The target is a HAD-IA family hydrolase from Nocardioides.

Target sequence: MSVTTVLWDADGVLQQLPAGWEASMRPVVGHLVDDVDGFLAEAFEAERPALAGRARWVEVLPVLLERWGLADRYDDALQVWLTIEPVVETQDVVRALRGHGLRCCLATNQDEHRGRHMQETFGYADLFDATFYSYELGVAKPDPGYFTAVLDRLHEPAHRVLFVDDNRANVEAARTVGLLAEQWHVDDGQPALRAHLARHGLPV

Starting binder: MTPRERIEAALNELVKLVQKKARDDGVEHPPMYQLDPNDPELRAKLLRLKAAFEAAGVPFDEAEGLSEKISFTRRLLEAI

A model of the two together, with the target as the first chain:
Amino acid sequence: MSVTTVLWDADGVLQQLPAGWEASMRPVVGHLVDDVDGFLAEAFEAERPALAGRARWVEVLPVLLERWGLADRYDDALQVWLTIEPVVETQDVVRALRGHGLRCCLATNQDEHRGRHMQETFGYADLFDATFYSYELGVAKPDPGYFTAVLDRLHEPAHRVLFVDDNRANVEAARTVGLLAEQWHVDDGQPALRAHLARHGLPV
Amino acid sequence: MTPRERIEAALNELVKLVQKKARDDGVEHPPMYQLDPNDPELRAKLLRLKAAFEAAGVPFDEAEGLSEKISFTRRLLEAI
């Protein structure tokens, strides 16, 4: 049985923060907090409900900032979430696979605000056959329920679906639901991506 | 390469290693992730950073933790 659908993670695969989270946030908060990474850890924890659609990040972030004495930094802090650039080479692989008749879908953990920005800025509705934002599904990776929700919408057997993600926990979760899955990050290089795809019989 | 550029390159390689190790361990946001201090890849990146510090005439604190070294190096780059 051959693969008919490829699911693509966004961050670290199709898009990146060019300078990374700490360097991007340091200009915003670094003069008021000694441990920017500690602030980010708390921010990512506060973001978790928004990734499952149970909160709105634009409402959560000001509460977090107020607790840190950073209420006047809201616009700049929020902007860090939007400072993303496309990985054109990976997006070209998506286009090439679709040109060969493969279905390609986006499979990403996002809050609504960042998700809408990505959709508009990178044209993901046109790039992909379908997009599966965690905030819309109400469940996020690595919860196995994320993958079962995606499969229900695809109406395909799990073994015909290949998932590409940079995080081992997400890859393993997809495998427990029966998907094929490969761990890959842009830093691993495009030849490694093509090797993963070739092992599954995909044209590259 | 300038001393600043040499330090920056060594820091970037170190940070990329930390992030890769975190992804391989399933950690989504790795700023608090700690590597095994005996990890040979970590030791290699730290040696390169130390050499860059020495070339710039900046003391390298061997006893400083990984998180503190990264933070110090970032502040150093802002100053030079």
């Amino acid at each position: 049985m051959s693969v008919t659908t490829v699911l693509w993670d966004a961050d670290g695969v199709l898009q990146q923060l060019p300078a990374g989270w700490e360097a991007s946030m340091r200009p915003v908060v670094g003069h008021l907090v000694d441990d920017v990474d500690g602030f980010l850890a708390e921010a990512f924890e506060a973001e978790r409900p928004a990734l499952a659609g149970r909160a709105r990040w634009v409402e959560v972030l000001p509460v977090l900032l107020e607790r840190w004495g950073l209420a006047d930094r809201y616009d700049d802090a929020l902007q860090v979430w939007l400072t993303i650039e496309p990985v054109v080479e990976t997006q070209d692989v998506v286009r090439a696979l679709r040109g060969h008749g493969l279905r390609c879908c986006l499979a990403t953990n996002q809050d609504e605000h960042r998700g809408r920005h990505m959709q508009e800025t990178f044209g993901y509705a046109d790039l992909f056959d379908a997009t599966f934002y965690s905030y819309e599904l109400g469940v996020a990776k690595p919860d196995p329920g994320y993958f079962t929700a995606v499969l229900d919408r695809l109406h395909e057997p799990a073994h015909r679906v290949l998932f590409v993600d940079d995080n081992r926990a997400n890859v393993e979760a997809a495998r427990t639901v029966g998907l094929l899955a490969e761990q890959w990050h842009v830093d691993d290089g495009q030849p490694a991506l093509r090797a993963h795809l070739a092992r599954h019989g995909l044209p590259v | 390469m300038t001393p600043r550029e040499r330090i920056e390159a060594a820091l970037n390689e170190l940070v990329k290693l930390v992030q890769k190790k975190a992804r391989d361990d399933g950690v989504e946001h790795p700023p608090m992730y700690q590597l095994d201090p005996n990890d040979p890849e970590l030791r290699a990146k730290l040696l390169r950073l130390k050499a860059a510090f020495e070339a710039a005439g900046v003391p390298f604190d061997e006893a400083e933790g990984l998180s503190e070294k990264i933070s110090f190096t970032r502040r150093l780059l802002e100053a030079i």

All structures and effects reported here are computed predictions, not measurements.

## Trial 1

Binding after R23H/D24W is predicted to be far weaker. In the parent, here the starting binder, R23 packs against target D166 and H185 and forms a backbone hydrogen bond with R168, while D24 hydrogen-bonds to target Q183 and R168. The variant has no reliable pose. Shortening the arginine and crowding a polar site with tryptophan could each contribute.

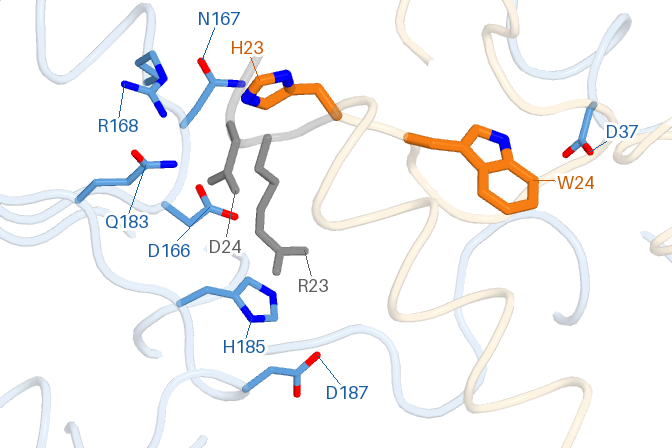
R23H/D24W overlaid on the parent's pose near target D166, R168, Q183 and H185, with old side chains gray, new ones orange and target residues blue. Throughout, dashed lines are the polar contacts of just the one model drawn; the text follows the consensus of the predictions, so the two can differ.

## Trial 2

Taken together, K21S/H29F appears to strongly disfavor predicted binding. Binder K21 has no steady target contact, whereas loop residue H29 rests against target F44. Phenylalanine might seem a natural partner for that ring, yet the variant cannot be placed confidently. The contacts do not explain why.

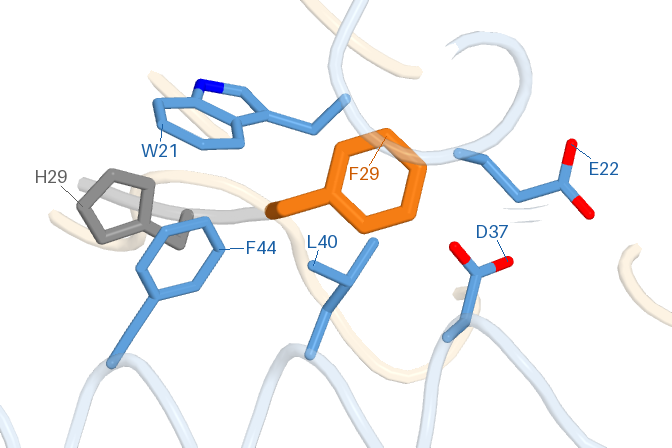
H29F overlaid on the parent's pose, with target W21, L40 and F44.

## Trial 3

The binder bearing R23L/E78Q is predicted to fall far short of the parent, and its pose is uncertain. Binder E78 only grazes target R26, so the loss of R23 is the likelier cause. Leucine lacks the reach and positive charge that suit the acidic surroundings of target D166.

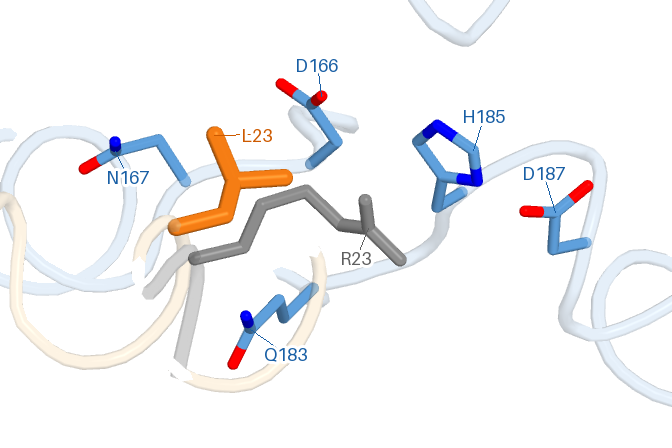
R23L overlaid on the parent's pose, with target D166, N167 and H185.

## Trial 4

Predicted binding after K16E/H29I is much weaker, with no dependable pose. Glutamate replaces the binder's salt bridge to target D187 with a potential repulsion, and isoleucine puts a branched, nonpolar group where histidine met target F44. Either could be responsible.

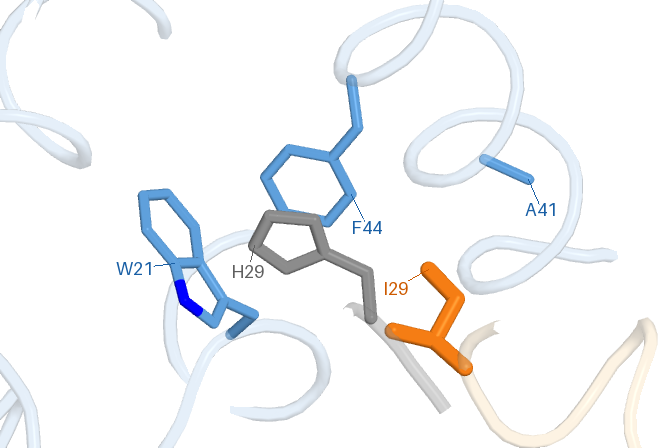
H29I overlaid on the parent's pose, with target W21, A41 and F44.

## Trial 5

As a pair, D24Q/R74M is expected to impair binding severely. Glutamine can still hydrogen-bond but lacks the charge of binder D24 near target R168. Methionine cannot keep the salt bridge from R74, in the binder's fourth helix, to target E22. No clear pose emerges to separate these effects.

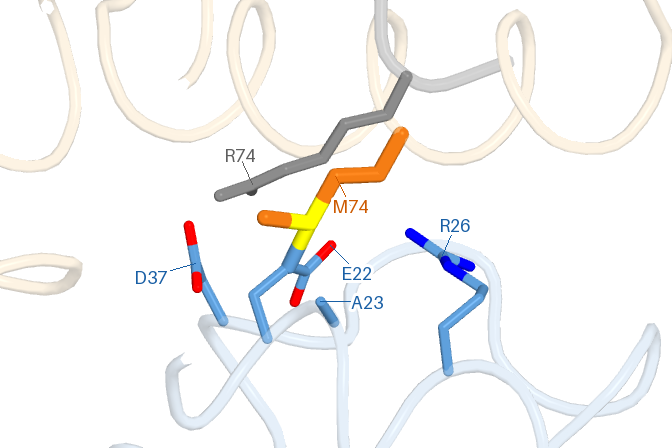
R74M, with target E22, A23, R26 and D37.

## Trial 6

The binder bearing P31V/I70E is predicted to outperform the parent. Binder P31 packs only against target D37; valine, in a shifted pose, also reaches L40, A41 and F44. Covering this nonpolar helical face plausibly outweighs the accompanying loss of contact between binder R74 and target E22. Binder position 70 makes no steady contact before or after. Both substitutions are carried forward.

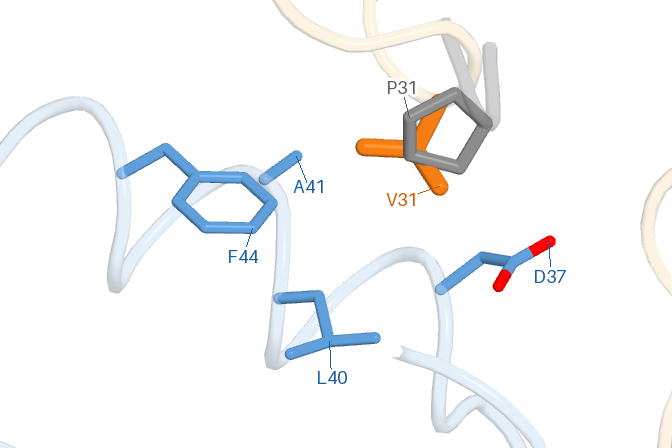
P31V, with target D37, L40, A41 and F44.

## Trial 7

Binding after R23E/E64K is computed to be far weaker, and the pose is unresolved. Binder E64 has no stable target contact, but R23 now hydrogen-bonds to target H185 in addition to its earlier interactions. Glutamate there would bring negative charge toward target D166, which probably contributes to the decline.

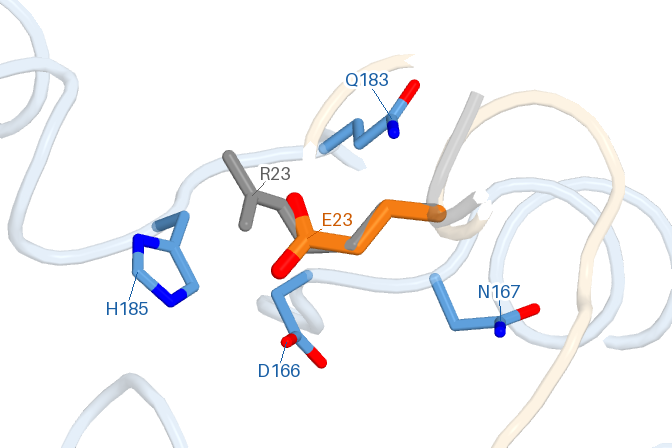
R23E overlaid on the parent's pose, with target D166, Q183 and H185.

## Trial 8

In combination, M32F/K69A appears to favor binding in the prediction. Binder F32 covers the same target residues as methionine now does, A41, F44 and E45, though a rigid ring may fit them better. Alanine removes binder K69's glancing contact with target E22.

Elsewhere, binder E28 gains a salt bridge to target R48, E70 settles against the like-charged target E22, and K16 loses its packing on target D187. Neither substitution can be credited alone, and both enter the parent.

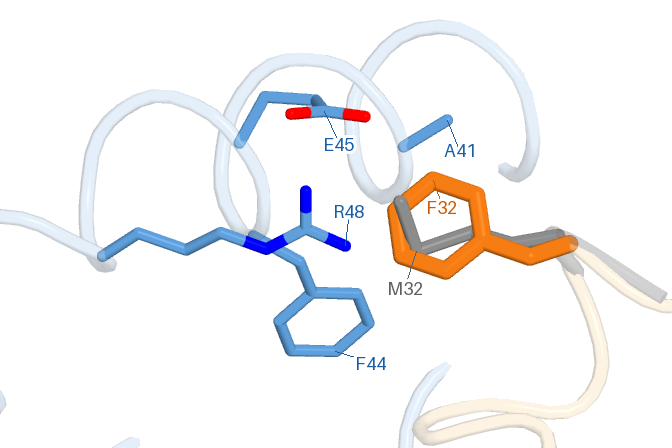
M32F, with target A41, F44, E45 and R48.

## Trial 9

The binder bearing N12D/E70I is predicted to perform like the parent, which is retained. Binder position 12 stays off the interface. Restoring isoleucine at 70 removes both the packing and the likely repulsion with target E22. Binder R74 gains a salt bridge to target D37, while K16 loses its bridge to target D187 and S71 loses contacts with target E22 and D37. These changes may cancel, and they suggest that E70 is dispensable.

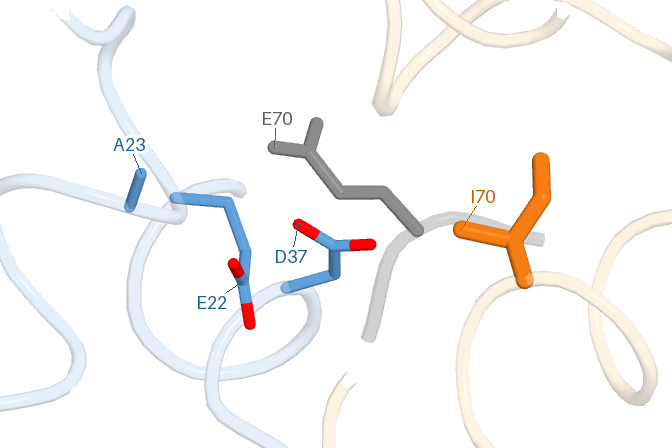
E70I, with target E22, A23 and D37.

## Trial 10

Modelled binding after D25A/V31A is about the same, so neither substitution is kept. Binder position 25 goes from a salt bridge with target R168 to a marginal contact. At binder position 31, alanine still packs on target A41 and F44, trading D37 for L40, although binder F32 and S71 lose some packing. A small nonpolar side chain seems sufficient at 31.

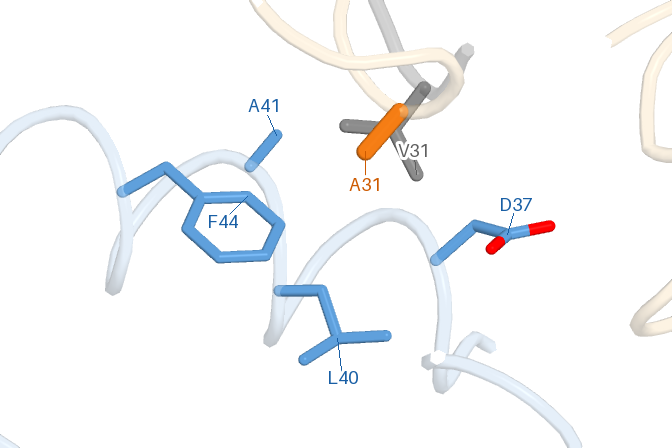
V31A, with target D37, L40, A41 and F44.

## Trial 11

Jointly, E62Y/E68K appears to improve predicted binding. Binder position 62, in the third helix, has no steady contact with either side chain. Loop position 68 exchanges a faint contact with target D37 for one with D35. These contacts do not account for the gain, although a less negative binder may suit this acidic surface. The variant becomes the parent.

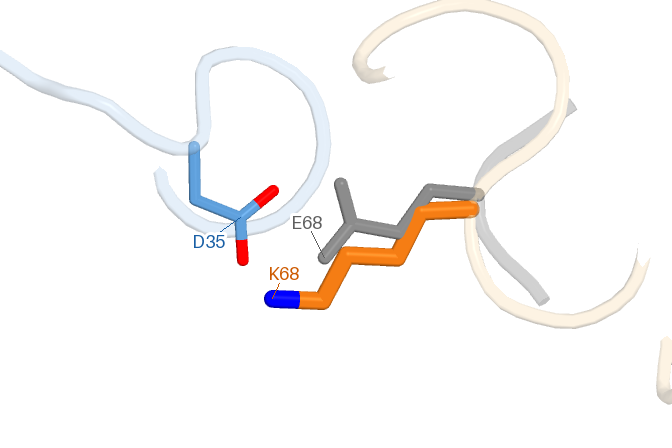
E68K, with target D35.

## Trial 12

The binder bearing R23A/E70D is expected to underperform the parent by a wide margin and has no trustworthy pose. Aspartate keeps the negative charge of binder E70, which lies near target E22 and D37. Alanine removes the long side chain that packs on target D166 and H185, probably the more damaging change given the earlier results at binder position 23.

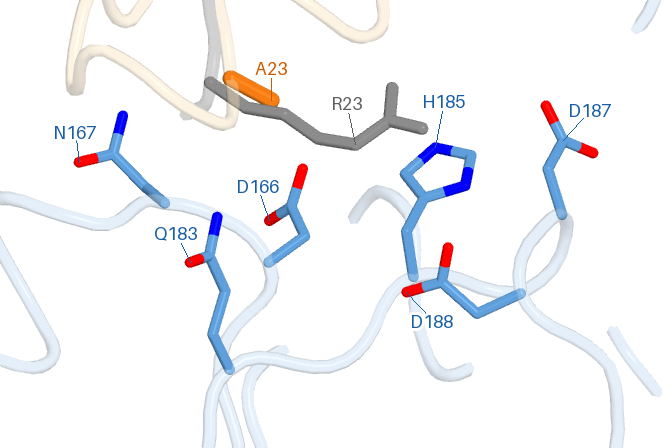
R23A, with target D166, N167, H185 and D187.

## Trial 13

Binding after F32L/K68H is predicted to be essentially unchanged, and the parent stands. Binder L32 keeps contact with target A41 but not F44 or E45, while H68 only brushes target D35 and D37. Neither the ring at 32 nor a full positive charge at 68 therefore seems essential.

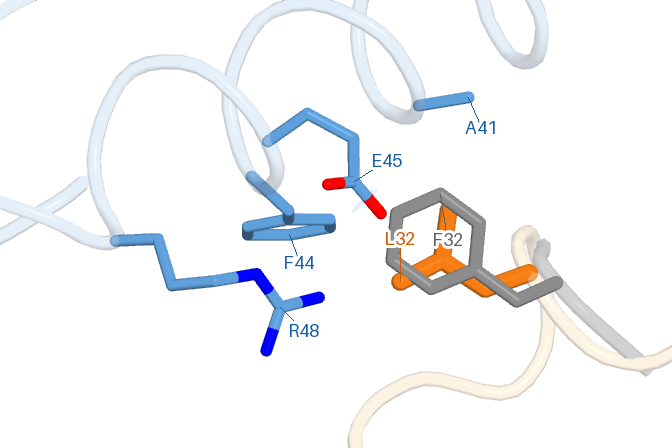
F32L, with target A41, F44, E45 and R48.

## Trial 14

Taken together, D25E/H29Q appears neutral for predicted binding and is not adopted. Binder E25 keeps the negative charge but trades the salt bridge with target R168 for a slight contact. Binder Q29 packs on target F44 as histidine did. Its tolerance suggests a preference for polar side chains here, although the phenylalanine and isoleucine variants each carried a second substitution.

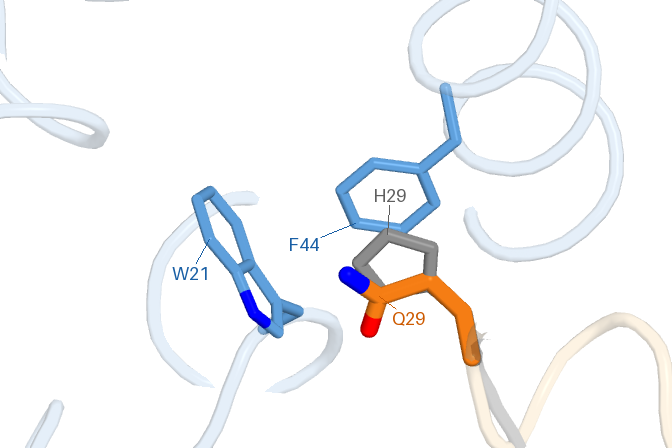
H29Q, with target W21 and F44.

## Trial 15

The binder bearing G26F/V31N is predicted to do far worse than the parent, with no credible pose. Binder G26 lightly touches target N167, R168 and A169, and a bulky ring could crowd them or distort the binder's loop. Asparagine at binder position 31 would put a polar amide against target A41 and F44. Both explanations are plausible.

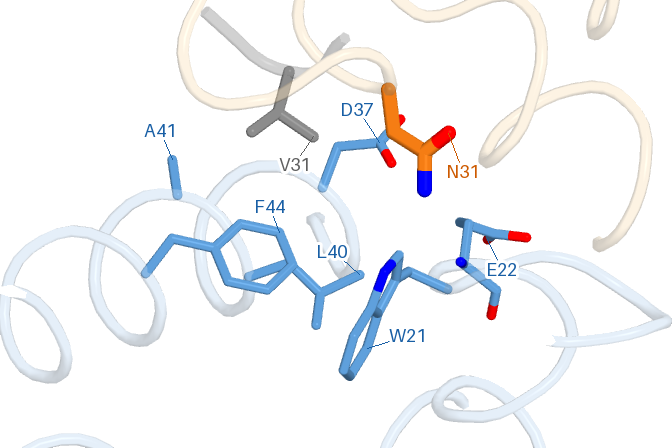
V31N overlaid on the parent's pose, with target D37, L40, A41 and F44.

## Resulting design

The best design comes from trial 11 and carries P31V/M32F/E62Y/E68K/K69A/I70E. It has a confidently modelled interface and is predicted to bind far better than the starting binder.

Final binder: MTPRERIEAALNELVKLVQKKARDDGVEHPVFYQLDPNDPELRAKLLRLKAAFEAAGVPFDYAEGLSKAESFTRRLLEAI

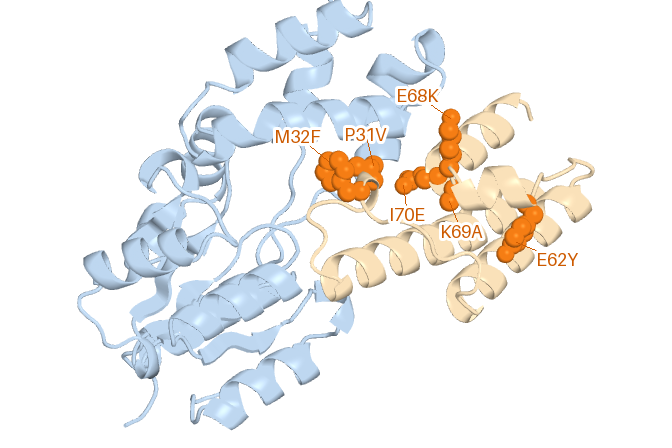
The final complex, with the target pale blue, the binder pale orange and side chains that differ from the start as orange spheres.

The predictions favor arginine at binder position 23, against target D166 and H185. Every variant replacing it fares far worse, though each also changes a second residue. More tentatively, they favor aspartate at 24, near target Q183 and R168, and glycine at 26, beside the backbone hydrogen bond from binder V27 to target N167.

Against the target helix bearing A41 and F44, they favor a small nonpolar residue at binder position 31 (valine or alanine), a larger hydrophobic one at 32 (phenylalanine or leucine) and a polar one at 29 (histidine or glutamine).

Charged and polar contacts complete the modelled interface: binder K16 with target D187, D25 with R168, E28 with R48, S71 with E22 and D37, R74 with E22, and E78 with R26. The salt bridges from K16 and D25 appear expendable, and the contribution of the other contacts is not isolated.

On these paired substitutions, the changes to avoid are replacing binder R23, adding bulk at 24 or 26, making 29 hydrophobic and making 31 polar.